Substitutions in an antibody Fv against phosphocarrier protein HPr

The target, HPr from Clostridiaceae: MIRKEFVIRNELGLHSRAAALFVKTTNKFMSDIFIERQDEKVNAKSIMGIMALGISKNSKITIVIDGPDEMEAIKALEKVINEDLLNL

The starting Fv, with each chain numbered sequentially: VH: EVQLVESGGGLVQPGGSLRLSCAASGFTINNDLVHWVRQAPGKGLEWVASIDVYKGTTSYADSVKGRFTISADTSKNTAYLQMNSLRAEDTAVYYCARRPFVTDPSPGVNSKPIYWGQGTLVTVSS VL: DIQMTQSPSSLSASVGDRVTITCRASQSIGNRLAWYQQKPGKAPKLLIYSASYLISGVPSRFSGSRSGTDFTLTISSLQPEDFATYYCQQSDLISYTWTFGQGTKVEIK

Here is the predicted structure of the unmutated complex.
Amino acid sequence: MIRKEFVIRNELGLHSRAAALFVKTTNKFMSDIFIERQDEKVNAKSIMGIMALGISKNSKITIVIDGPDEMEAIKALEKVINEDLLNL
Amino acid sequence: EVQLVESGGGLVQPGGSLRLSCAASGFTINNDLVHWVRQAPGKGLEWVASIDVYKGTTSYADSVKGRFTISADTSKNTAYLQMNSLRAEDTAVYYCARRPFVTDPSPGVNSKPIYWGQGTLVTVSS
Amino acid sequence: DIQMTQSPSSLSASVGDRVTITCRASQSIGNRLAWYQQKPGKAPKLLIYSASYLISGVPSRFSGSRSGTDFTLTISSLQPEDFATYYCQQSDLISYTWTFGQGTKVEIK
Repeated sequence: MIRKEFVIRNELGLHSRAAALFVKTTNKFMSDIFIERQDEKVNAKSIMGIMALGISKNSKITIVIDGPDEMEAIKALEKVINEDLLNL
Repeated sequence: EVQLVESGGGLVQPGGSLRLSCAASGFTINNDLVHWVRQAPGKGLEWVASIDVYKGTTSYADSVKGRFTISADTSKNTAYLQMNSLRAEDTAVYYCARRPFVTDPSPGVNSKPIYWGQGTLVTVSS
Repeated sequence: DIQMTQSPSSLSASVGDRVTITCRASQSIGNRLAWYQQKPGKAPKLLIYSASYLISGVPSRFSGSRSGTDFTLTISSLQPEDFATYYCQQSDLISYTWTFGQGTKVEIK
């Protein structure tokens, strides 16, 4: 089981097309993926759940991944958060 | 070698208290979930309590809320279950189980998702 | 709260038989189901996690599958060392609580 903290640095945070790309990425994996902001936890594969967290630029989030492909999932999410979202 | 060793079980009268310990070796518990699971004689497994050692957040089964407290001391690499107001129905073997979080996963690392101790017996009897 | 209904509560089978044990979740739990084997006087031993993934060192005669909220542990050819009690276990990733099924005692004739 993986737990990793991130800082969201793109202008949109996890809203609009950034949320859509994030959720498209999480849905590629069989592992369960959860995202936490402060004390709220949601399924990171749900676009409605992600948008409800109100994740803006400079937010600190924690991602928990549990499953057989969790290593591939964390690498993909690192790339999305640190690279792909910044290029939108 | 990863090991979990429970201790502190014994015979206690109803209304009494015991503190169980779950000592870890071969790894640190500082980024783990620790669970207590009990099994009454001839009965099934019952989850009792959990702690996220890093965040300090806890959860309890309804049957033990208000009587049991789970805690951890990372300097001693040990989790605890404080059991107060003990009842006959609390008689069981108590297991600790550990579920590690990985924060910086490496290729080719194989880890078990859950590790178990061998249990400690608690008997609550007059 | 999530309930896990495990069946049967016990069974008797011969060496070489195919054995099937089921758990039903009261609501969707995704693939967050584990299967354990427990022998008398021993701690539970994890066999399968994430519904279908065999733990390293567990014999390939053990398999797990999921259909919706129904989960199955199968032993394709029962061996003498497989007589034990088997438990399913659900884990919640929000509260980190656990729920066990009631257990299935497998007795070898």

All structures here are computed rather than measured, so every effect on binding is a prediction.

1. Can you tell whether light-chain N to Y at position 31 improves or worsens predicted binding? Neither; it looks neutral. In CDR-L1, N31 only grazes target M30 and D32, while the larger tyrosine rests against M30. That added contact brings no clear benefit, and the starting design remains the baseline, the best design so far.

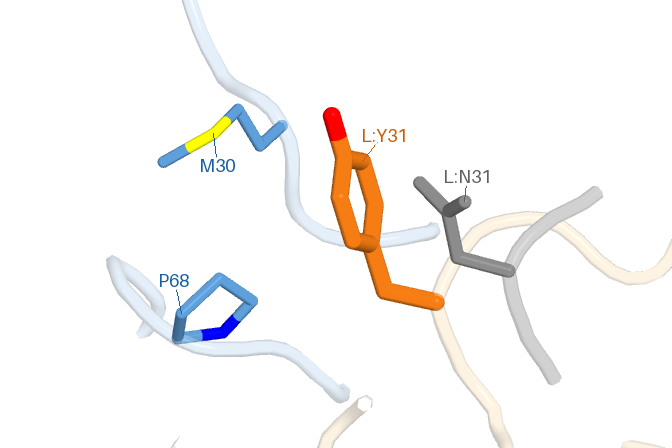
Light-chain N to Y at position 31 near target M30 and P68, with the old side chain gray, the new one orange and target residues blue. Only one of the repeated predictions is pictured each time, with dashes for its possible hydrogen bonds; only those that persist from model to model count as bonds in the text.

2. Is the target predicted to be bound less tightly after heavy-chain Y to R at position 54, heavy-chain F to T at position 101 and light-chain Y to H at position 49? Yes, less tightly. In CDR-H2, R54 gains a salt bridge to target E5 but puts positive charge beside target R3. In CDR-H3, T101 keeps phenylalanine's contacts with target M1 and R3 but misses V64. Framework H49 loses a faint touch on target G67. Any of these could contribute, and none is kept.

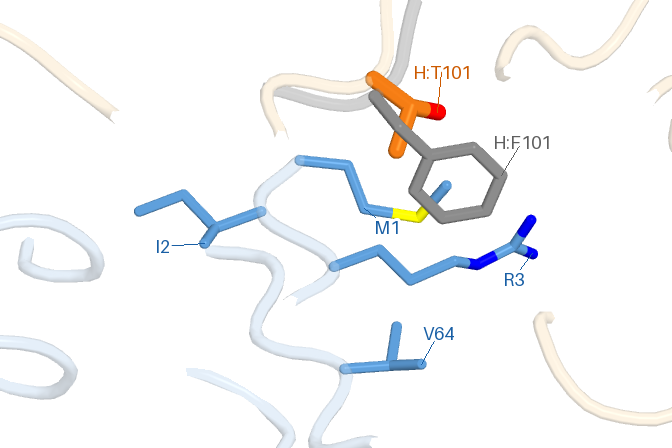
Heavy-chain F to T at position 101, with target M1, I2, R3 and V64.

3. What does light-chain I to F at position 94 do to the modeled strength of the complex? Nothing notable. Both side chains lie against target F34 and K41 from CDR-L3. Position 94 loses its backbone hydrogen bond to K41, but light-chain L93 and Y96 form bonds to that residue, perhaps compensating. The baseline stays.

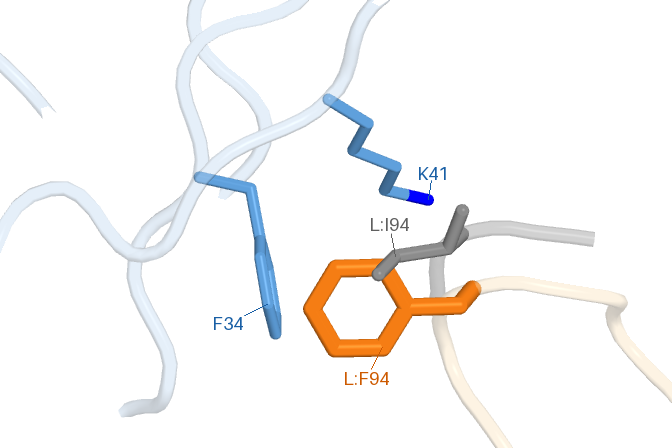
Light-chain I to F at position 94, with target F34 and K41.

4. True or false: heavy-chain K to W at position 55 with K to H at position 112 strengthens predicted binding. True, it improves. In CDR-H2, K55 forms a salt bridge with target E36; tryptophan hydrogen-bonds to E36 instead and lays its broad ring against E36 and Q38. In CDR-H3, K112 has no lasting contact, whereas histidine meets target G67 and hydrogen-bonds to its backbone. Heavy-chain D104 also gains a salt bridge to target K4. Either substitution may be responsible, and this mutant becomes the baseline.

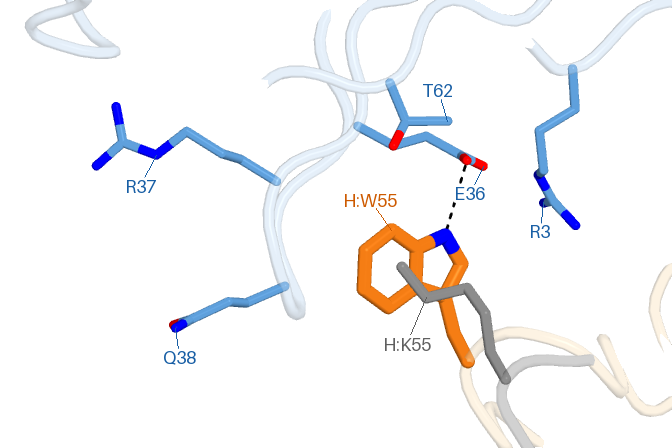
Heavy-chain K to W at position 55, with target R3, E36, R37, Q38 and T62.

5. Does heavy-chain F to L at position 101 make the binder stickier in the model? No, much less sticky. Leucine still touches target M1 and R3 but not V64, and neighboring heavy-chain V102 and T103 lose contacts with target I2, R3 and K4. Being hydrophobic is apparently not enough: the ring's reach may help seat this stretch of CDR-H3. F101 stays.

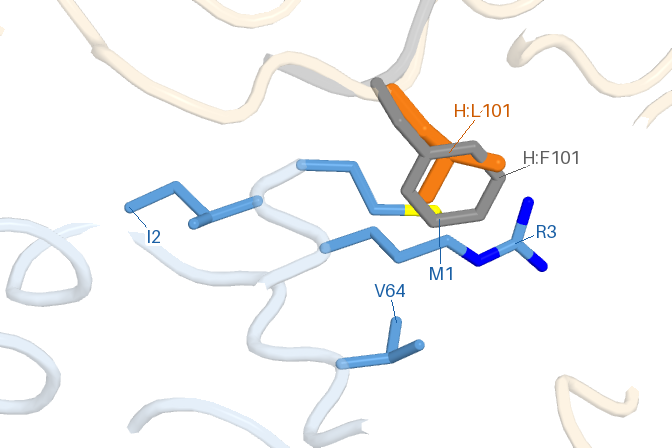
Heavy-chain F to L at position 101, with target M1, I2, R3 and V64.

6. Can you tell whether light-chain Y to F at position 96 helps or harms predicted binding? Neither; it is about the same. This CDR-L3 tyrosine only brushes target R3, E36 and K41, and without the hydroxyl no lasting contact remains. Heavy-chain H112 also leaves target G67, at no evident cost. The baseline is unchanged.

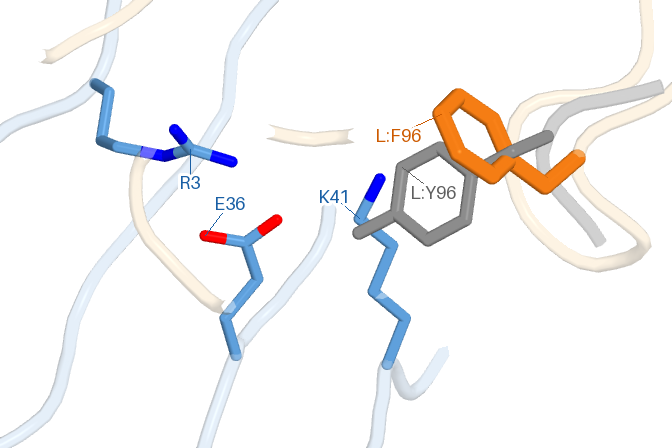
Light-chain Y to F at position 96, with target R3, E36 and K41.

7. Is the target expected to be held less tightly after heavy-chain R to I at position 99 and S to K at position 111? Yes, far less tightly. In the baseline's CDR-H3, R99 lies against target M1 and forms a salt bridge with D66, while S111 skims M1 and E70. The mutant cannot be placed reliably, so its contacts are unknown. Isoleucine cannot pair with an acid, a plausible cause, though the lysine may matter too. Both are dropped.

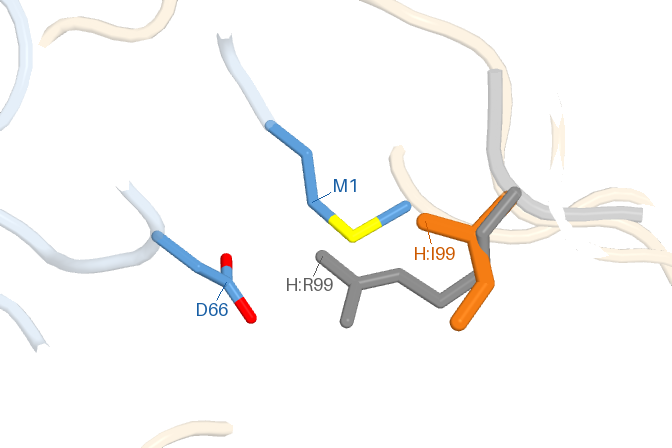
Heavy-chain R to I at position 99, overlaid on the baseline's pose, with target M1 and D66.

8. What do heavy-chain W to K at position 55 and P to G at position 105 do to the modeled complex? They weaken it. Lysine restores the salt bridge to target E36 but gives up the ring's packing against E36 and Q38. In CDR-H3, glycine loses proline's contacts with target I2 and M71 and may loosen the loop. The two effects cannot be separated, and the baseline stands.

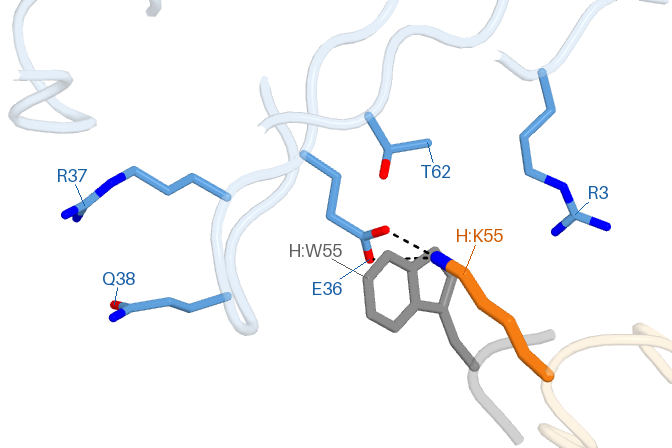
Heavy-chain W to K at position 55, with target R3, E36, R37, Q38 and T62.

9. True or false: heavy-chain Y to D at position 54 with W to S at position 55 strengthens predicted binding. False; it gets much weaker. In the baseline, Y54 leans on target R3 and hydrogen-bonds to E5, while W55 covers E36 and Q38. The model finds no dependable arrangement for the mutant. Removing both rings probably costs CDR-H2 much of its contact surface, and aspartate may be unwelcome near target E5. Neither is kept.

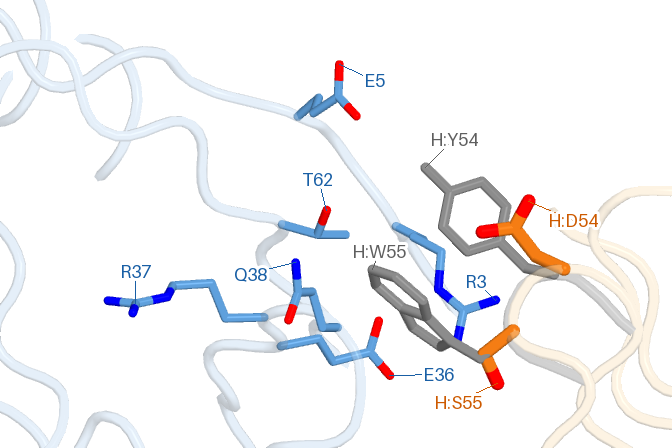
Heavy-chain Y to D at position 54 and W to S at position 55, overlaid on the baseline's pose, with target R3, E5, E36, R37, Q38 and T62.

10. Do heavy-chain P to Y at position 100 and S to D at position 106 make the binder stickier in the model? No, far less sticky. Position 100 only grazes target M1 with either side chain, and aspartate loses serine's faint contact with target M71. Such small differences do not explain the result, though the shape of CDR-H3 may be disturbed. The baseline stays.

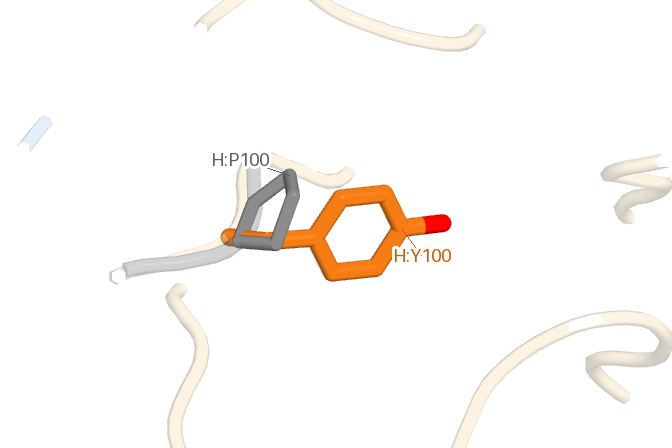
Heavy-chain P to Y at position 100, with no target residue close enough to draw.

11. Can you tell whether heavy-chain W to H at position 55 improves or worsens predicted binding? It worsens it. Histidine keeps the hydrogen bond to target E36, but its smaller ring no longer lies against E36 and Q38. Since this is the only substitution, it suggests that tryptophan's broad surface matters beyond its hydrogen bond. W55 is retained.

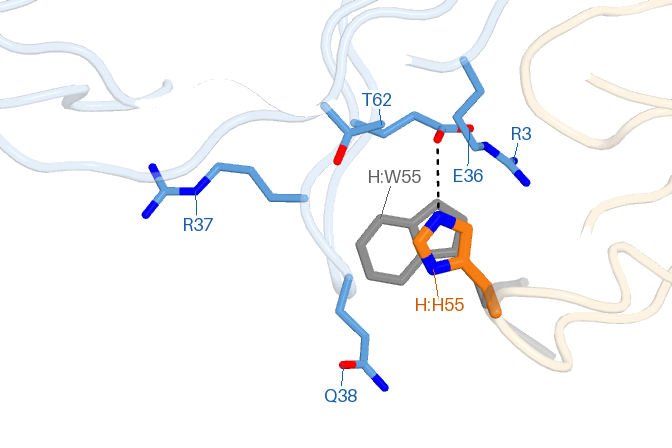
Heavy-chain W to H at position 55, with target R3, E36, R37, Q38 and T62.

12. Is the target predicted to be bound less tightly after heavy-chain S to T at position 106, light-chain N to Y at position 31 and light-chain I to Y at position 94? No, more tightly. T106, like serine, just brushes target M71. Y31 adds contact with target M30, and Y94 meets target F34 as isoleucine does. Extra aromatic packing may help, but Y31 alone looks neutral on the starting design, as does a ring at 94, so no single substitution earns the credit. All three enter the baseline.

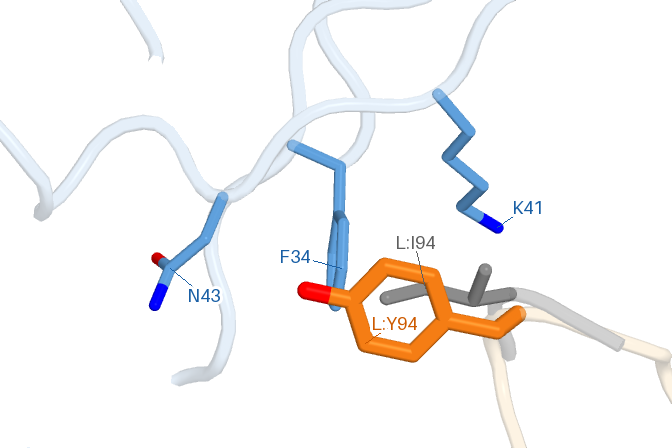
Light-chain I to Y at position 94, with target F34, K41 and N43.

13. What do heavy-chain F to Q at position 101 and H to M at position 112 do to the modeled complex? They weaken it greatly. Polar glutamine keeps target M1 and R3 but loses V64, and methionine cannot supply histidine's hydrogen bond to the backbone of target G67. Heavy-chain N31 and T103 also lose bonds to target R3. This resembles the leucine result at 101, although M112 may contribute. Both are discarded.

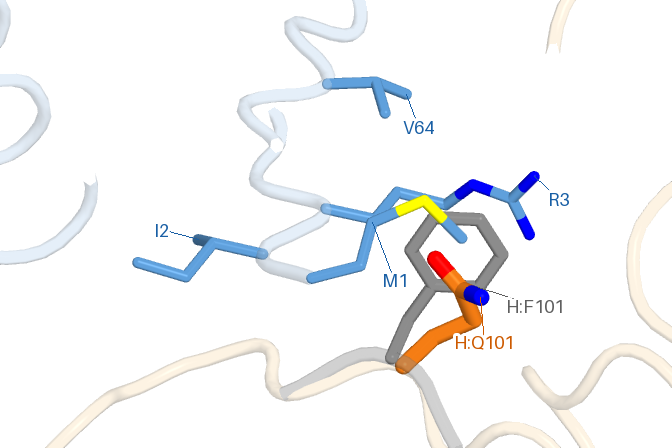
Heavy-chain F to Q at position 101, with target M1, I2, R3 and V64.

14. True or false: heavy-chain W to R at position 55, heavy-chain F to W at position 101 and light-chain Y to F at position 53 together strengthen predicted binding. False; it becomes far weaker. In the baseline, these positions touch target E36, the M1, R3 and V64 patch, and, from CDR-L2, P68, respectively. The mutant's placement is too uncertain to give contacts. Tryptophan may be too bulky at 101, or the ring at 55 may be missed. The baseline holds.

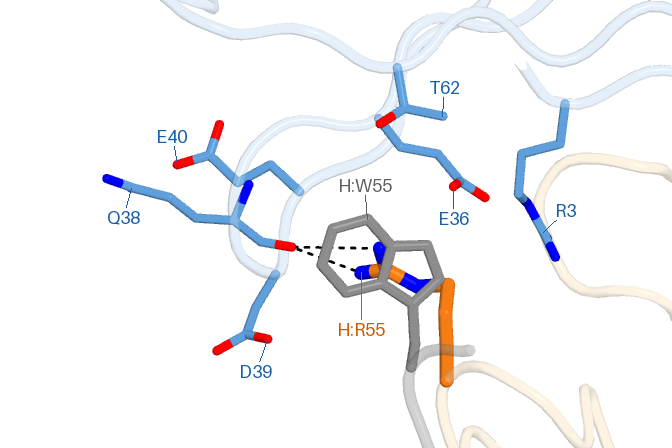
Heavy-chain W to R at position 55, with target R3, E36, Q38, D39, E40 and T62.

15. Does heavy-chain P to A at position 113 make the binder stickier in the model? Yes, stickier. Neither residue has a lasting contact with the target, and other CDR-H3 residues actually lose some packing against target I2, K4 and M71. The contacts do not explain the gain; freeing the backbone from proline may let the loop settle more comfortably. This mutant becomes the baseline.

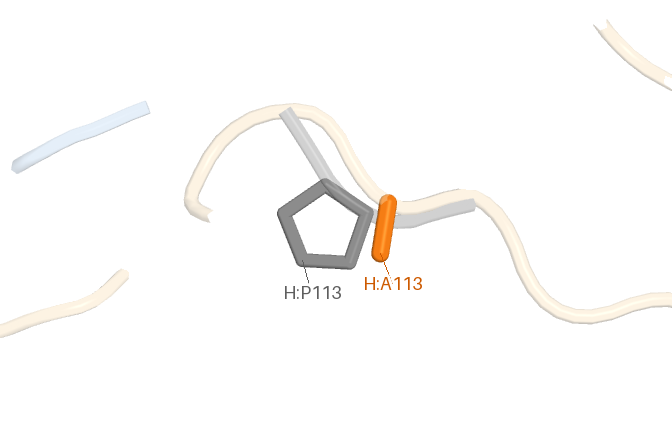
Heavy-chain P to A at position 113, with no target residue close enough to draw.

16. Can you tell whether heavy-chain R to S at position 99 improves or worsens predicted binding? It worsens it sharply. Short, uncharged serine seems unable to replace arginine's salt bridge to target D66 or its contact with M1, and no reliable bound structure emerges. Here the substitution stands alone, so the loss traces to position 99. R99 stays.

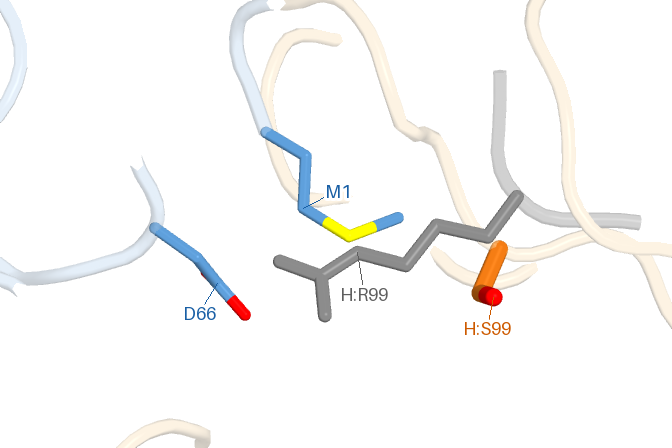
Heavy-chain R to S at position 99, overlaid on the baseline's pose, with target M1 and D66.

17. Is the target expected to be held less tightly after heavy-chain T to S at position 57, F to P at position 101 and P to V at position 105? Yes, less tightly. In CDR-H2, S57 loses a slight touch on target D39, while V105 preserves the contacts with target I2 and M71. P101 misses target V64, and heavy-chain T103 loses its bond to the backbone of target R3. Position 101 is a likely contributor but is not isolated. None is kept.

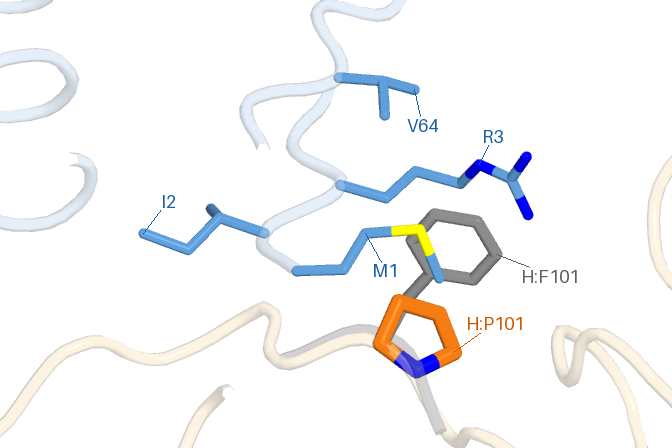
Heavy-chain F to P at position 101, with target M1, I2, R3 and V64.

18. What do heavy-chain W to E at position 55 and light-chain Y to Q at position 96 do to the modeled complex? They weaken it. Glutamate sets a negative charge beside target E36 and loses tryptophan's hydrogen bond there, along with its contacts to R37 and Q38. Y96 hydrogen-bonds to target K41 in this baseline, whereas glutamine only grazes it. Both changes could hurt, and the baseline stays.

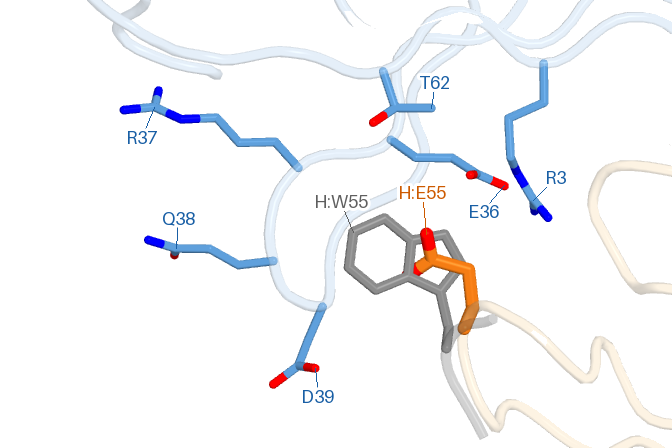
Heavy-chain W to E at position 55, with target R3, E36, R37, Q38, D39 and T62.

The best design overall is mutant 15, predicted to bind far better than the start. It carries heavy-chain W55, T106, H112 and A113 and light-chain Y31 and Y94, and its interface is modeled with confidence.

Its sequence: VH: EVQLVESGGGLVQPGGSLRLSCAASGFTINNDLVHWVRQAPGKGLEWVASIDVYWGTTSYADSVKGRFTISADTSKNTAYLQMNSLRAEDTAVYYCARRPFVTDPTPGVNSHAIYWGQGTLVTVSS VL: DIQMTQSPSSLSASVGDRVTITCRASQSIGYRLAWYQQKPGKAPKLLIYSASYLISGVPSRFSGSRSGTDFTLTISSLQPEDFATYYCQQSDLYSYTWTFGQGTKVEIK

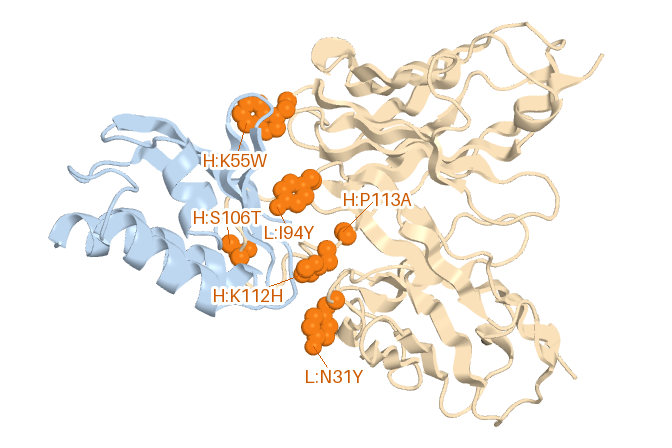
The whole final complex, with the target pale blue, the binder pale orange and side chains that differ from the start as orange spheres.

The predictions favor a binder that grips the target's N-terminus with CDR-H3. Heavy-chain position 99 wants a long, positive arginine to pair with target D66, and 101 wants phenylalanine spanning target M1, R3 and V64. Heavy-chain V102 forms backbone hydrogen bonds with M1 and R3, while heavy-chain D52 pairs with R3 and Y54 lies against it. At heavy-chain 55, the predictions favor a broad ring that both hydrogen-bonds to target E36 and covers E36 through Q38.

Around this core, heavy-chain P105 offers a nonpolar surface to target I2 and M71, and H112 bonds to target G67. Light-chain R32 pairs with target D32, and light-chain 94 meets target F34 with either isoleucine or a ring. Alanine is favored over proline at heavy-chain 113, despite making no lasting contact.

On the heavy chain, the predictions argue against removing the arginine at 99, shrinking the ring at 101 or 55, and probably placing an acid beside target E36. Changes that reshape CDR-H3 deserve care even where the side chain hardly reaches the target.